Nanobody substitutions against a DUF2787 protein

The target is a DUF2787 domain-containing protein from Gammaproteobacteria.

Target sequence: MVMIEQHYGELSIDDALHSSLEALLNKYNISDNAERLVLNCRQMSYYRHRQGLHPIEVQLKRESTSSPWLVVFFASFSYPDDNSTTVEPELYFHLANRWCYQPDVGSTDLSHPEVQELLSVWMKAFARHLSRNVFDDVQLTMVGTFN

Starting nanobody, numbered sequentially along the chain: QVQLQESGGGLVMTGGSLRLSCAVSGRTYSIEFVAWFRQAPGKEREFVSGMLLIGGNTYSADSVKDRFTISRDKTKNTVYLQMNSLKPEDTAVYYCAAALEFYPSEYSEPSDYDYWGQGTQVTVSS

Predicted complex (target, then binder):
């Protein structure tokens, strides 16, 4: 049974998003020694036609095989302009270490009220998209293991 | 499970240039920050320049920020340090280091880095 930590000091993962992420990860056979995971949620039309939801990435880690998974970051990506051939980060929320990245601003403290409101709105949108099953390519990848 | 390999060091005259390379291999997906440190004989290891891999923001020590530029090639998983206008006081062993976690206000301490290369010698002669 996959358990994801919901509370990160004064920050918390939105209730609907937390429930949806736990349910989603429980659909996978996760290796007993997995230490770090990446979840990618995509609408492939965004890559083919520049239309649709921007791709999302979630990274998770755990301190031990018996610990709950901690969200390291939530990120979304977009093409920076019409001529770009690859997507680049557009929003990056590092929950574990309390910082946020945006292209025009750079890195900022996640504790700022404006950034917390942005994260809240972003999490609610992501939860809504998961509940409506709008992503057509959802992949969980093991990217680290315990030695 | 991350390996760092520096290259590009050597002997150069005052005013010259060198480009150091740090090839990053292994389980690179979890690395958030890559930095160069240097250590001159009898001195402690000091921060030179670093890069946040998400977004590419760079950070440099005041003593080098007008002369050294950090960059990367995403396709080769390689981070570079372009060193221009070299001075004898730049003589040191240069180390590449990688941190699994980035902290916006705390990146200059060697103890915050999880992986280290073996170092490459840079010698600037007058």
């Amino acid at each position: 049974m996959v358990m994801i930590e919901q509370h990160y000091g004064e920050l918390s993962i939105d209730d609907a998003l937390h429930s949806s992420l736990e349910a989603l990860l429980n659909k996978y056979n996760i290796s007993d020694n997995a230490e770090r995971l990446v979840l990618n949620c995509r609408q492939m039309s965004y890559y083919r036609h520049r239309q649709g939801l921007h791709p999302i990435e979630v990274q998770l880690k755990r301190e031990s095989t018996s610990s709950p998974w901690l969200v390291v970051f939530f990120a979304s990506f977009s093409y920076p302009d019409d001529n770009s051939t690859t997507v680049e980060p557009e929003l990056y929320f590092h929950l574990a270490n309390r910082w946020c990245y945006q292209p025009d601003v750079g890195s900022t403290d996640l504790s700022h009220p404006e950034v917390q409101e942005l994260l809240s709105v972003w999490m609610k949108a992501f939860a809504r998209h998961l509940s409506r099953n709008v992503f057509d390519d959802v992949q969980l990848t093991m990217v680290g293991t315990f030695n | 499970q991350v390996q760092l390999q520096e290259s590009g060091g050597g002997l150069v005259m005052t005013g010259g240039s060198l480009r150091l390379s740090c090839a990053v291999s292994g389980r690179t997906y979890s690395i958030e920050f890559v930095a160069w440190f240097r250590q001159a004989p009898g001195k402690e290891r000091e921060f030179v320049s670093g890069m946040l891999l998400i977004g590419g923001n760079t950070y440099s020590a005041d003593s080098v920020k007008d002369r050294f530029t950090i960059s990367r090639d995403k396709t080769k998983n390689t981070v570079y340090l372009q060193m221009n206008s070299l001075k004898p006081e730049d003589t040191a062993v240069y180390y590449c280091a990688a941190a699994l976690e980035f902290y916006p206000s705390e990146y200059s301490e060697p103890s915050d880095y999880d992986y280290w290369g073996q170092g490459t010698q840079v010698t600037v002669s007058s």

All the structures and outcomes we discuss come from computation, and none has been measured in the laboratory.

Mutant 1. We begin with E101I, in the nanobody's CDR3, where Glu101 forms a salt bridge with the target's Lys61. The mutant ranks worse than the starting design, which remains the incumbent. No reliable binding mode emerges. Isoleucine cannot pair with a lysine, so we have probably removed an anchor.

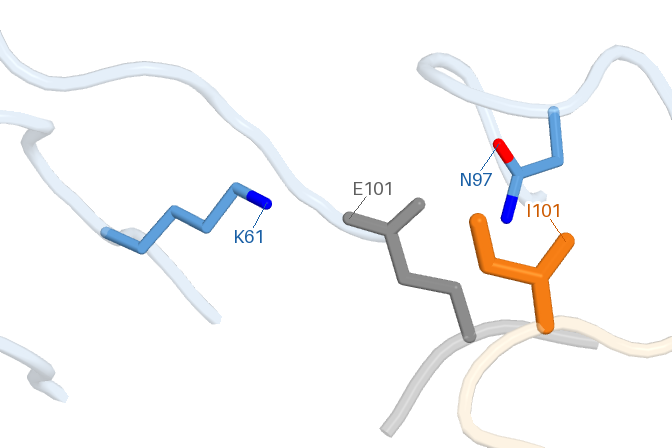
E101I near target Lys61 and Asn97, with the old side chain in gray, the new one in orange and target residues in blue. The close-ups each come from a single predicted structure, whose polar contacts are dashed; some don't hold up in repeat predictions, and the text doesn't count them.

Mutant 2. Y29H+E32N changes two CDR1 residues. Tyr29 lies against target Val38 and Val143 and hydrogen-bonds to target Glu57, while Glu32 hydrogen-bonds to target His94. This pair ranks worse, so the incumbent stays. The nanobody cannot be placed with confidence, and we cannot say whether the smaller ring or the lost charge is responsible.

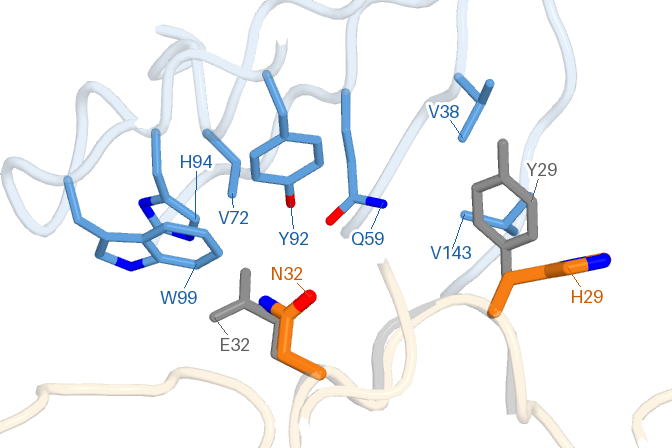
Y29H+E32N overlaid on the earlier design's pose, with target Val38, Tyr92, His94 and Val143 among the residues drawn.

Mutant 3. Next is I54V+Y103N. Ile54, in CDR2, rests on target Pro89, Tyr92 and Trp99, and Tyr103, in CDR3, rests on target Asn97. The mutant ranks far better and becomes the incumbent. Val54 trades Trp99 for the target's Tyr101, Asn103 stays against Asn97, and the nanobody shifts. Its Glu32 now reaches target Tyr92, and its Glu101 gains a salt bridge to target Arg36, although Tyr29 lets go of Val38 and Glu57, and Ser30 of Arg36. Smaller side chains may let it settle more favorably, but neither substitution can claim the credit alone.

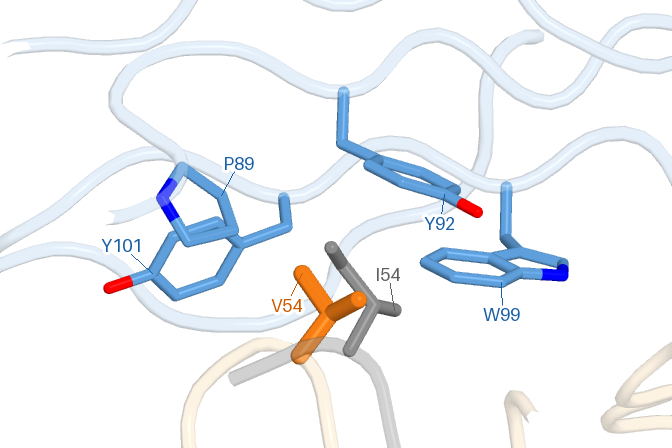
I54V beside target Pro89, Tyr92, Trp99 and Tyr101.

Mutant 4. L100Y replaces a CDR3 leucine that leans on target Arg36. The ranking is essentially unchanged, and we keep the incumbent. Tyrosine leans on the same arginine, and the neighboring Glu101 picks up a hydrogen bond to target Asn97. There seems to be room for a ring here, but little reward.

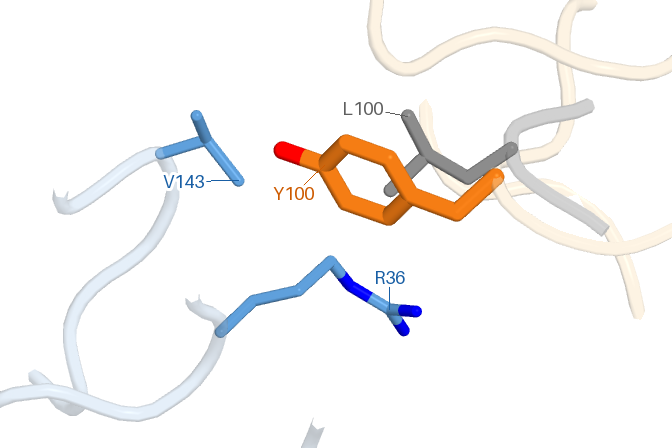
L100Y with target Arg36 and Val143.

Mutant 5. In N57D+D112S, the CDR2 residue Asn57 starts with a hydrogen bond to target Ser107, while Asp112 in CDR3 has no lasting target contact. The result ranks better, and both substitutions are carried forward. Asp57 keeps that bond and adds one to the serine's backbone, and Ser112 stays out of contact. Nanobody Tyr59 also bonds to Ser107, and Glu101 gains target His94 and Asn97. A carboxylate suits the serine's hydroxyl and backbone NH, so Asp57 is the plausible contributor, though it is not tested alone.

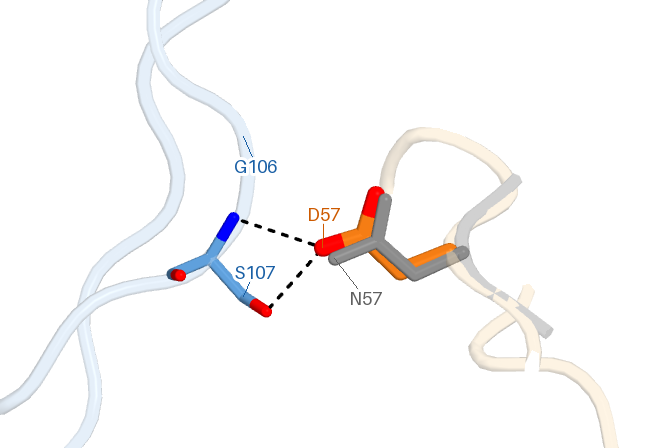
N57D next to target Gly106 and Ser107.

Mutant 6. D57F+F102I replaces that aspartate, with its bonds to Ser107, and also CDR3's Phe102, which packs against target Trp99 and hydrogen-bonds through its backbone to target Asn97 and Trp99. The mutant ranks far worse, and we drop it. Phe57 touches target Gly106 but loses the serine bonds. Ile102 keeps its backbone bonds without the packing, and nanobody Glu32 and Glu101 lose contacts too. Either substitution could account for the fall.

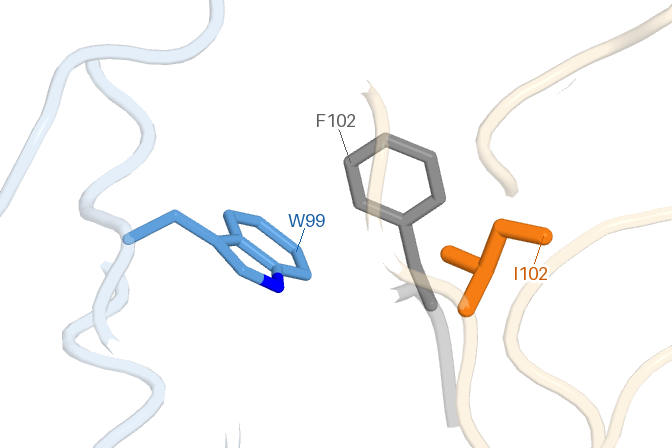
F102I beside target Trp99.

Mutant 7. S30L changes a CDR1 serine that no longer touches the target consistently. It ranks better, giving us a new incumbent. Leu30 settles against target Val143, while nanobody Tyr29 gives up that contact. Leucine probably covers this nonpolar spot on the target's strand in a way a small, polar serine cannot.

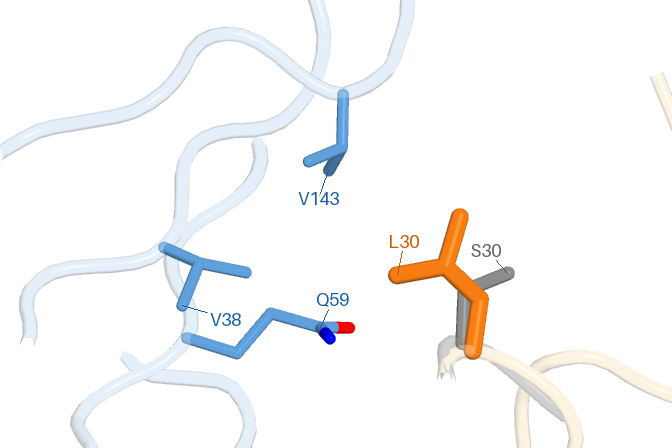
S30L with target Val38, Gln59 and Val143.

Mutant 8. With V54I+F102H we restore isoleucine where Val54 now touches target Pro89, Tyr92, Trp99 and Tyr101, and we replace the phenylalanine lying on Trp99. The combination ranks worse and is set aside. Both new residues keep their predecessors' partners, although nanobody Glu101 loses its bond to target Asn97. The contacts explain little here; extra bulk at 54 or a more polar ring at 102 might be the cost.

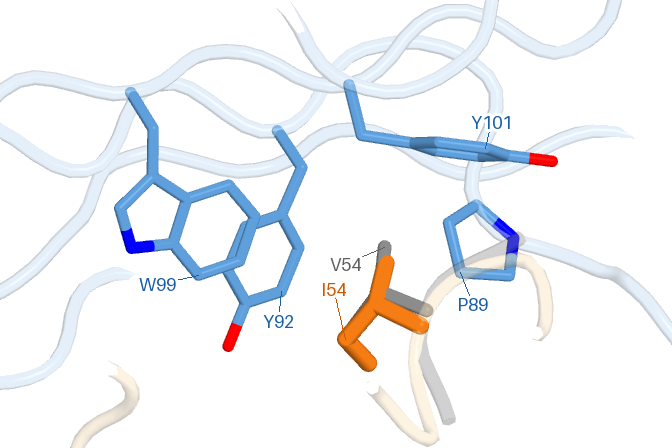
V54I among target Pro89, Tyr92, Trp99 and Tyr101.

Mutant 9. Now consider E101L. In the incumbent, Glu101 forms salt bridges with target Arg36 and Lys61, packs against Lys61, Val72 and His94, and hydrogen-bonds to Asn97. Leucine ranks worse, so glutamate stays. The new side chain retains only the packing on Lys61 and Val72. Nonpolar contact apparently cannot replace a negative charge between two basic residues.

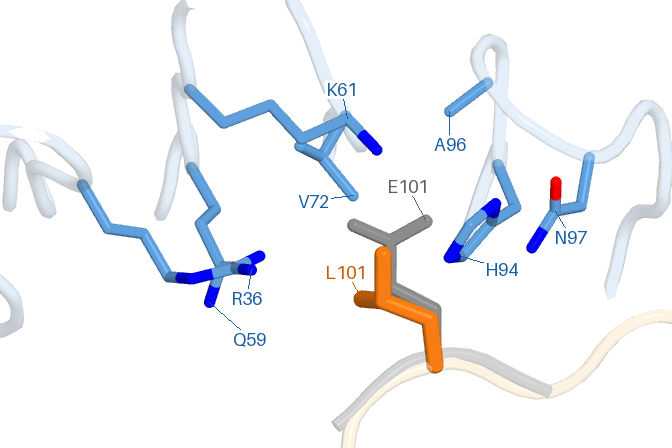
E101L with target Arg36, Lys61, Val72, His94 and Asn97 among the residues drawn.

Mutant 10. E32Y replaces the CDR1 glutamate that hydrogen-bonds to target Tyr92 and His94 and also packs against Tyr92. This one ranks far worse and is discarded. Tyr32 finds plenty to touch, lying against target Phe73, Pro89 and Tyr92 and bonding to Glu57, but both original hydrogen bonds are gone. Elsewhere some contacts form, while nanobody Arg27 and Asp57 lose their bonds to the target backbone. The large ring probably unsettles the fit while giving up a well-matched polar pairing.

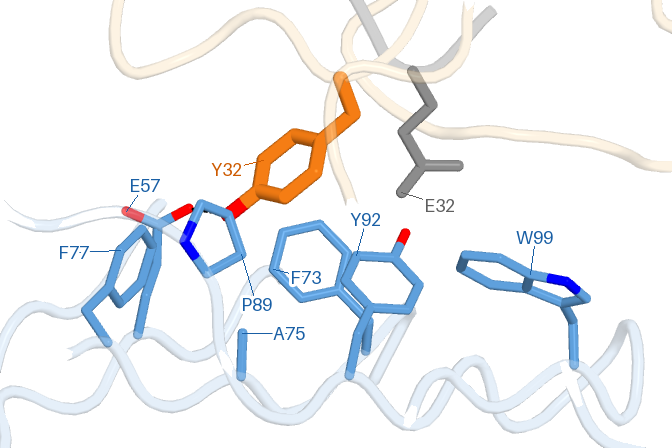
E32Y with target Glu57, Phe73, Pro89 and Tyr92 among the surrounding residues.

Mutant 11. E101T puts a small polar residue in place of the glutamate bridging target Arg36 and Lys61. It ranks worse, leaving the incumbent in place. Thr101 only rests against target His94. Like isoleucine and leucine, threonine is uncharged, which suggests that the site wants a carboxylate with enough reach.

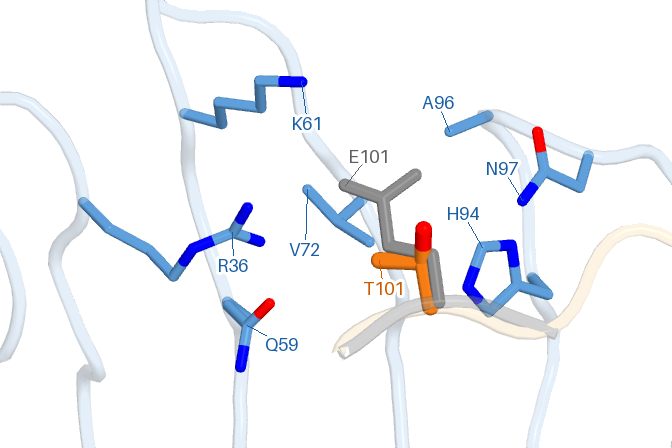
E101T with nearby target residues, including Arg36, Lys61 and His94.

Mutant 12. In R27N+L52N, CDR1's Arg27 touches target Val143 and bonds to its backbone, and CDR2's Leu52 lies against target Trp99. The mutant ranks about level with the incumbent, which we retain. Asn27 has no steady partner, while Asn52 still meets Trp99. Unless the two effects cancel, the arginine contact matters little, and asparagine, branched at the same carbon as leucine, is a passable substitute.

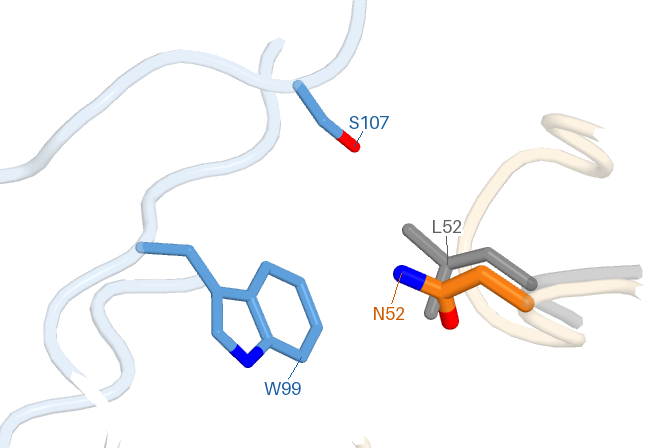
L52N near target Trp99 and Ser107.

Mutant 13. L52V alone shortens that leucine on target Trp99. Here the design ranks worse, and we keep leucine. Val52 still touches the tryptophan, but nanobody Val54 no longer does, and Glu32 stops packing against target Tyr92. Since polar asparagine appears tolerated, the problem is more likely shape: valine is shorter and branches closer to the backbone.

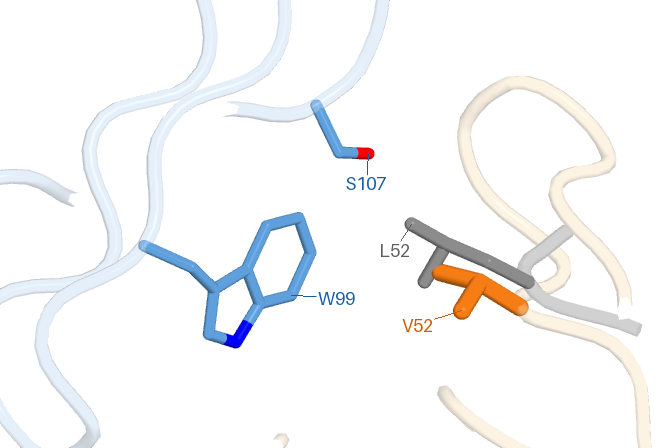
L52V near target Trp99 and Ser107.

Mutant 14. L52F+F102W enlarges two residues that both lie against target Trp99. The pair ranks worse and goes no further. Both keep that contact, with Phe52 also reaching the target's Tyr101 and Trp102 its Ser107. However, nanobody Val54 loses Trp99, Asp57 loses its bond to the Ser107 backbone, and Glu32 moves its packing from Tyr92 to Trp99. This looks like crowding, though we cannot assign it to either ring.

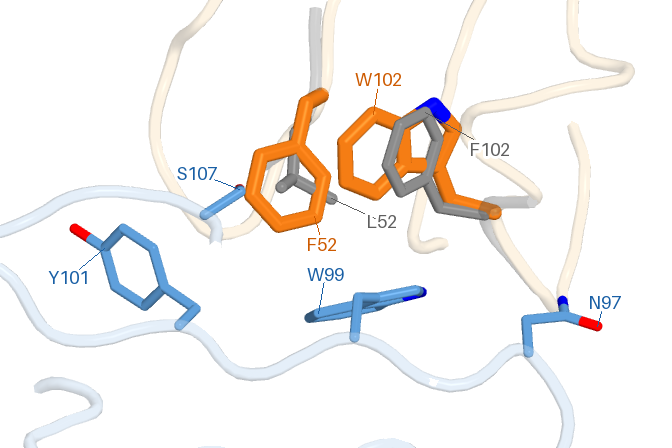
L52F+F102W with target Asn97, Trp99, Tyr101 and Ser107.

Mutant 15. P104Y replaces a CDR3 proline that also sits against target Trp99. The incumbent holds, as the mutant ranks worse. Tyr104 keeps the packing and adds a hydrogen bond to the backbone of target Ser107, and nanobody Glu32 gains contact with Trp99. These gains do not explain the outcome; perhaps proline's rigidity helps to shape the loop.

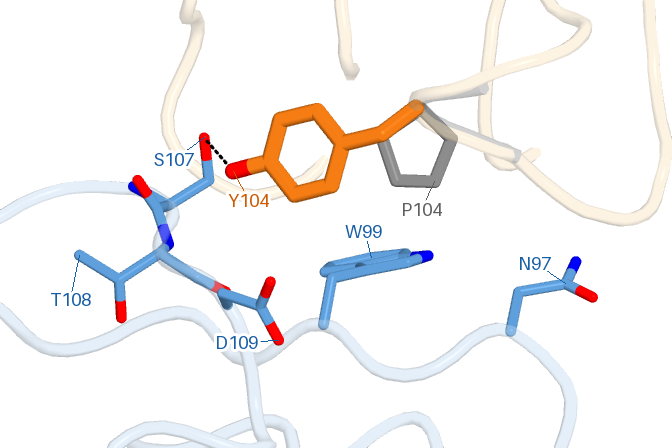
P104Y with target Asn97, Trp99, Ser107, Thr108 and Asp109.

Mutant 16. F102L changes only the phenylalanine that covers target Trp99 and makes backbone bonds to Asn97 and Trp99. It ranks far worse and is rejected. Leu102 retains just the backbone bond to Trp99, and nanobody Glu32, Val54 and Glu101 each lose packing. Histidine and tryptophan keep side-chain contact with Trp99 where leucine and isoleucine do not, so a flat aromatic ring seems to be what this surface needs.

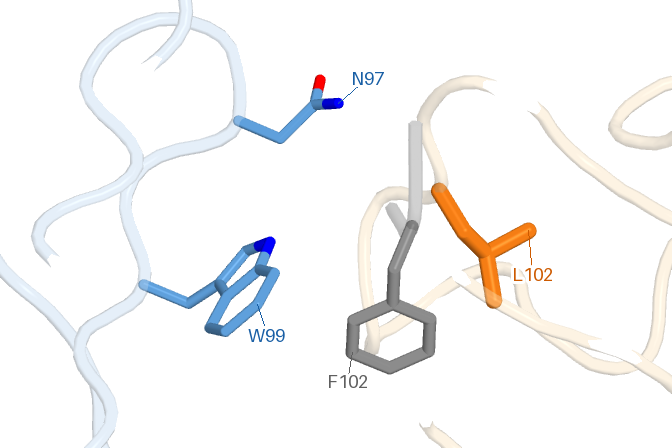
F102L beside target Asn97 and Trp99.

Mutant 17. E32D shortens by one carbon the glutamate that bonds to target Tyr92 and His94. Aspartate ranks far worse, so the incumbent is unchanged. Asp32 still bonds to Tyr92 but no longer packs against it or reaches His94, and nanobody Glu101 loses its bond to target Asn97. The charge is the same, so length is probably what lets glutamate serve both partners.

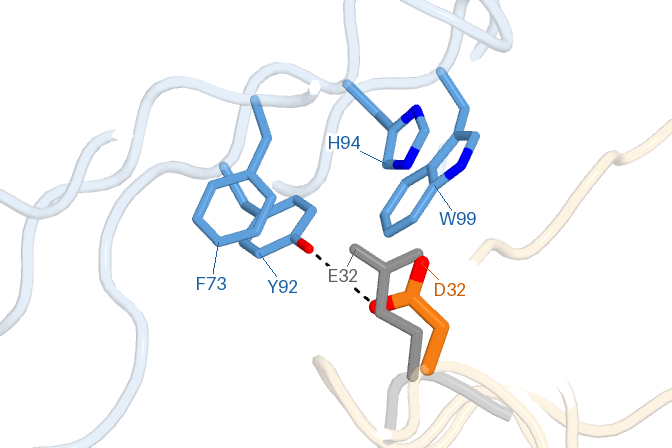
E32D with target Phe73, Tyr92, His94 and Trp99.

Mutant 18. L30P+G55F replaces the leucine on target Val143 and a CDR2 glycine that only grazes the target's Tyr101. The mutant ranks far worse and is not kept. Pro30 still meets Val143, and Phe55 spreads over target Pro89, Tyr92, Trp99 and Tyr101. But nanobody Val54 loses Tyr92 and Trp99, and Arg27 loses its bond to Val143. The ring may be displacing the valine, and either substitution could strain its loop's backbone.

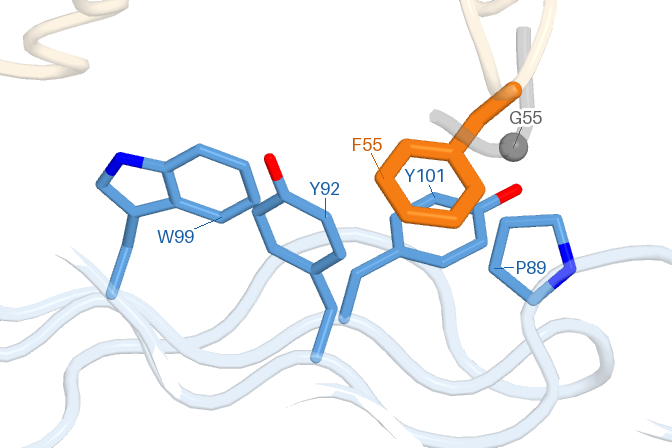
G55F with target Pro89, Tyr92, Trp99 and Tyr101.

The best design overall is therefore mutant 7, which carries S30L+I54V+N57D+Y103N+D112S. It ranks far better than the starting nanobody, and its interface is predicted with confidence.

Final sequence: QVQLQESGGGLVMTGGSLRLSCAVSGRTYLIEFVAWFRQAPGKEREFVSGMLLVGGDTYSADSVKDRFTISRDKTKNTVYLQMNSLKPEDTAVYYCAAALEFNPSEYSEPSSYDYWGQGTQVTVSS

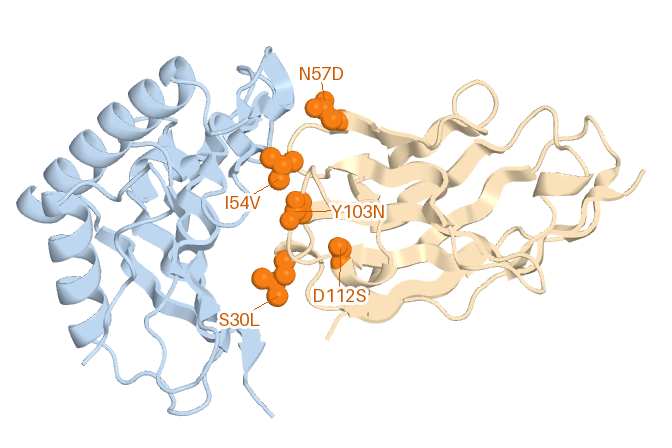
The whole final complex, with the target in pale blue, the nanobody in pale orange and the side chains that differ from the start as orange spheres.

So what does this target want from a binder? The predictions favor two glutamates and an aromatic ring at the heart of the interface. Nanobody Glu101 supplies the charge for target Arg36 and Lys61, Glu32 has the length to join target Tyr92 and His94, and Phe102 lies on target Trp99 while its backbone bonds to Asn97 and Trp99.

Around them, the predictions favor modest side chains: Leu52 and Pro104 against target Trp99, Val54 on the patch around target Pro89 and Tyr92, and Leu30 on target Val143. Asp57 toward target Ser107 and Asn103 against target Asn97 also belong to the favored design, although their benefit, like that of Val54, is seen only in paired substitutions. Positions 27 and 100 appear more forgiving.

The predictions disfavor neutralizing Glu101, shortening or enlarging Glu32, putting an aliphatic residue at 102 or valine at 52, and crowding Trp99 with further large rings. Several such bulky mutants gain contacts and still rank worse, so a new contact seems worthwhile only when it leaves the existing fit intact.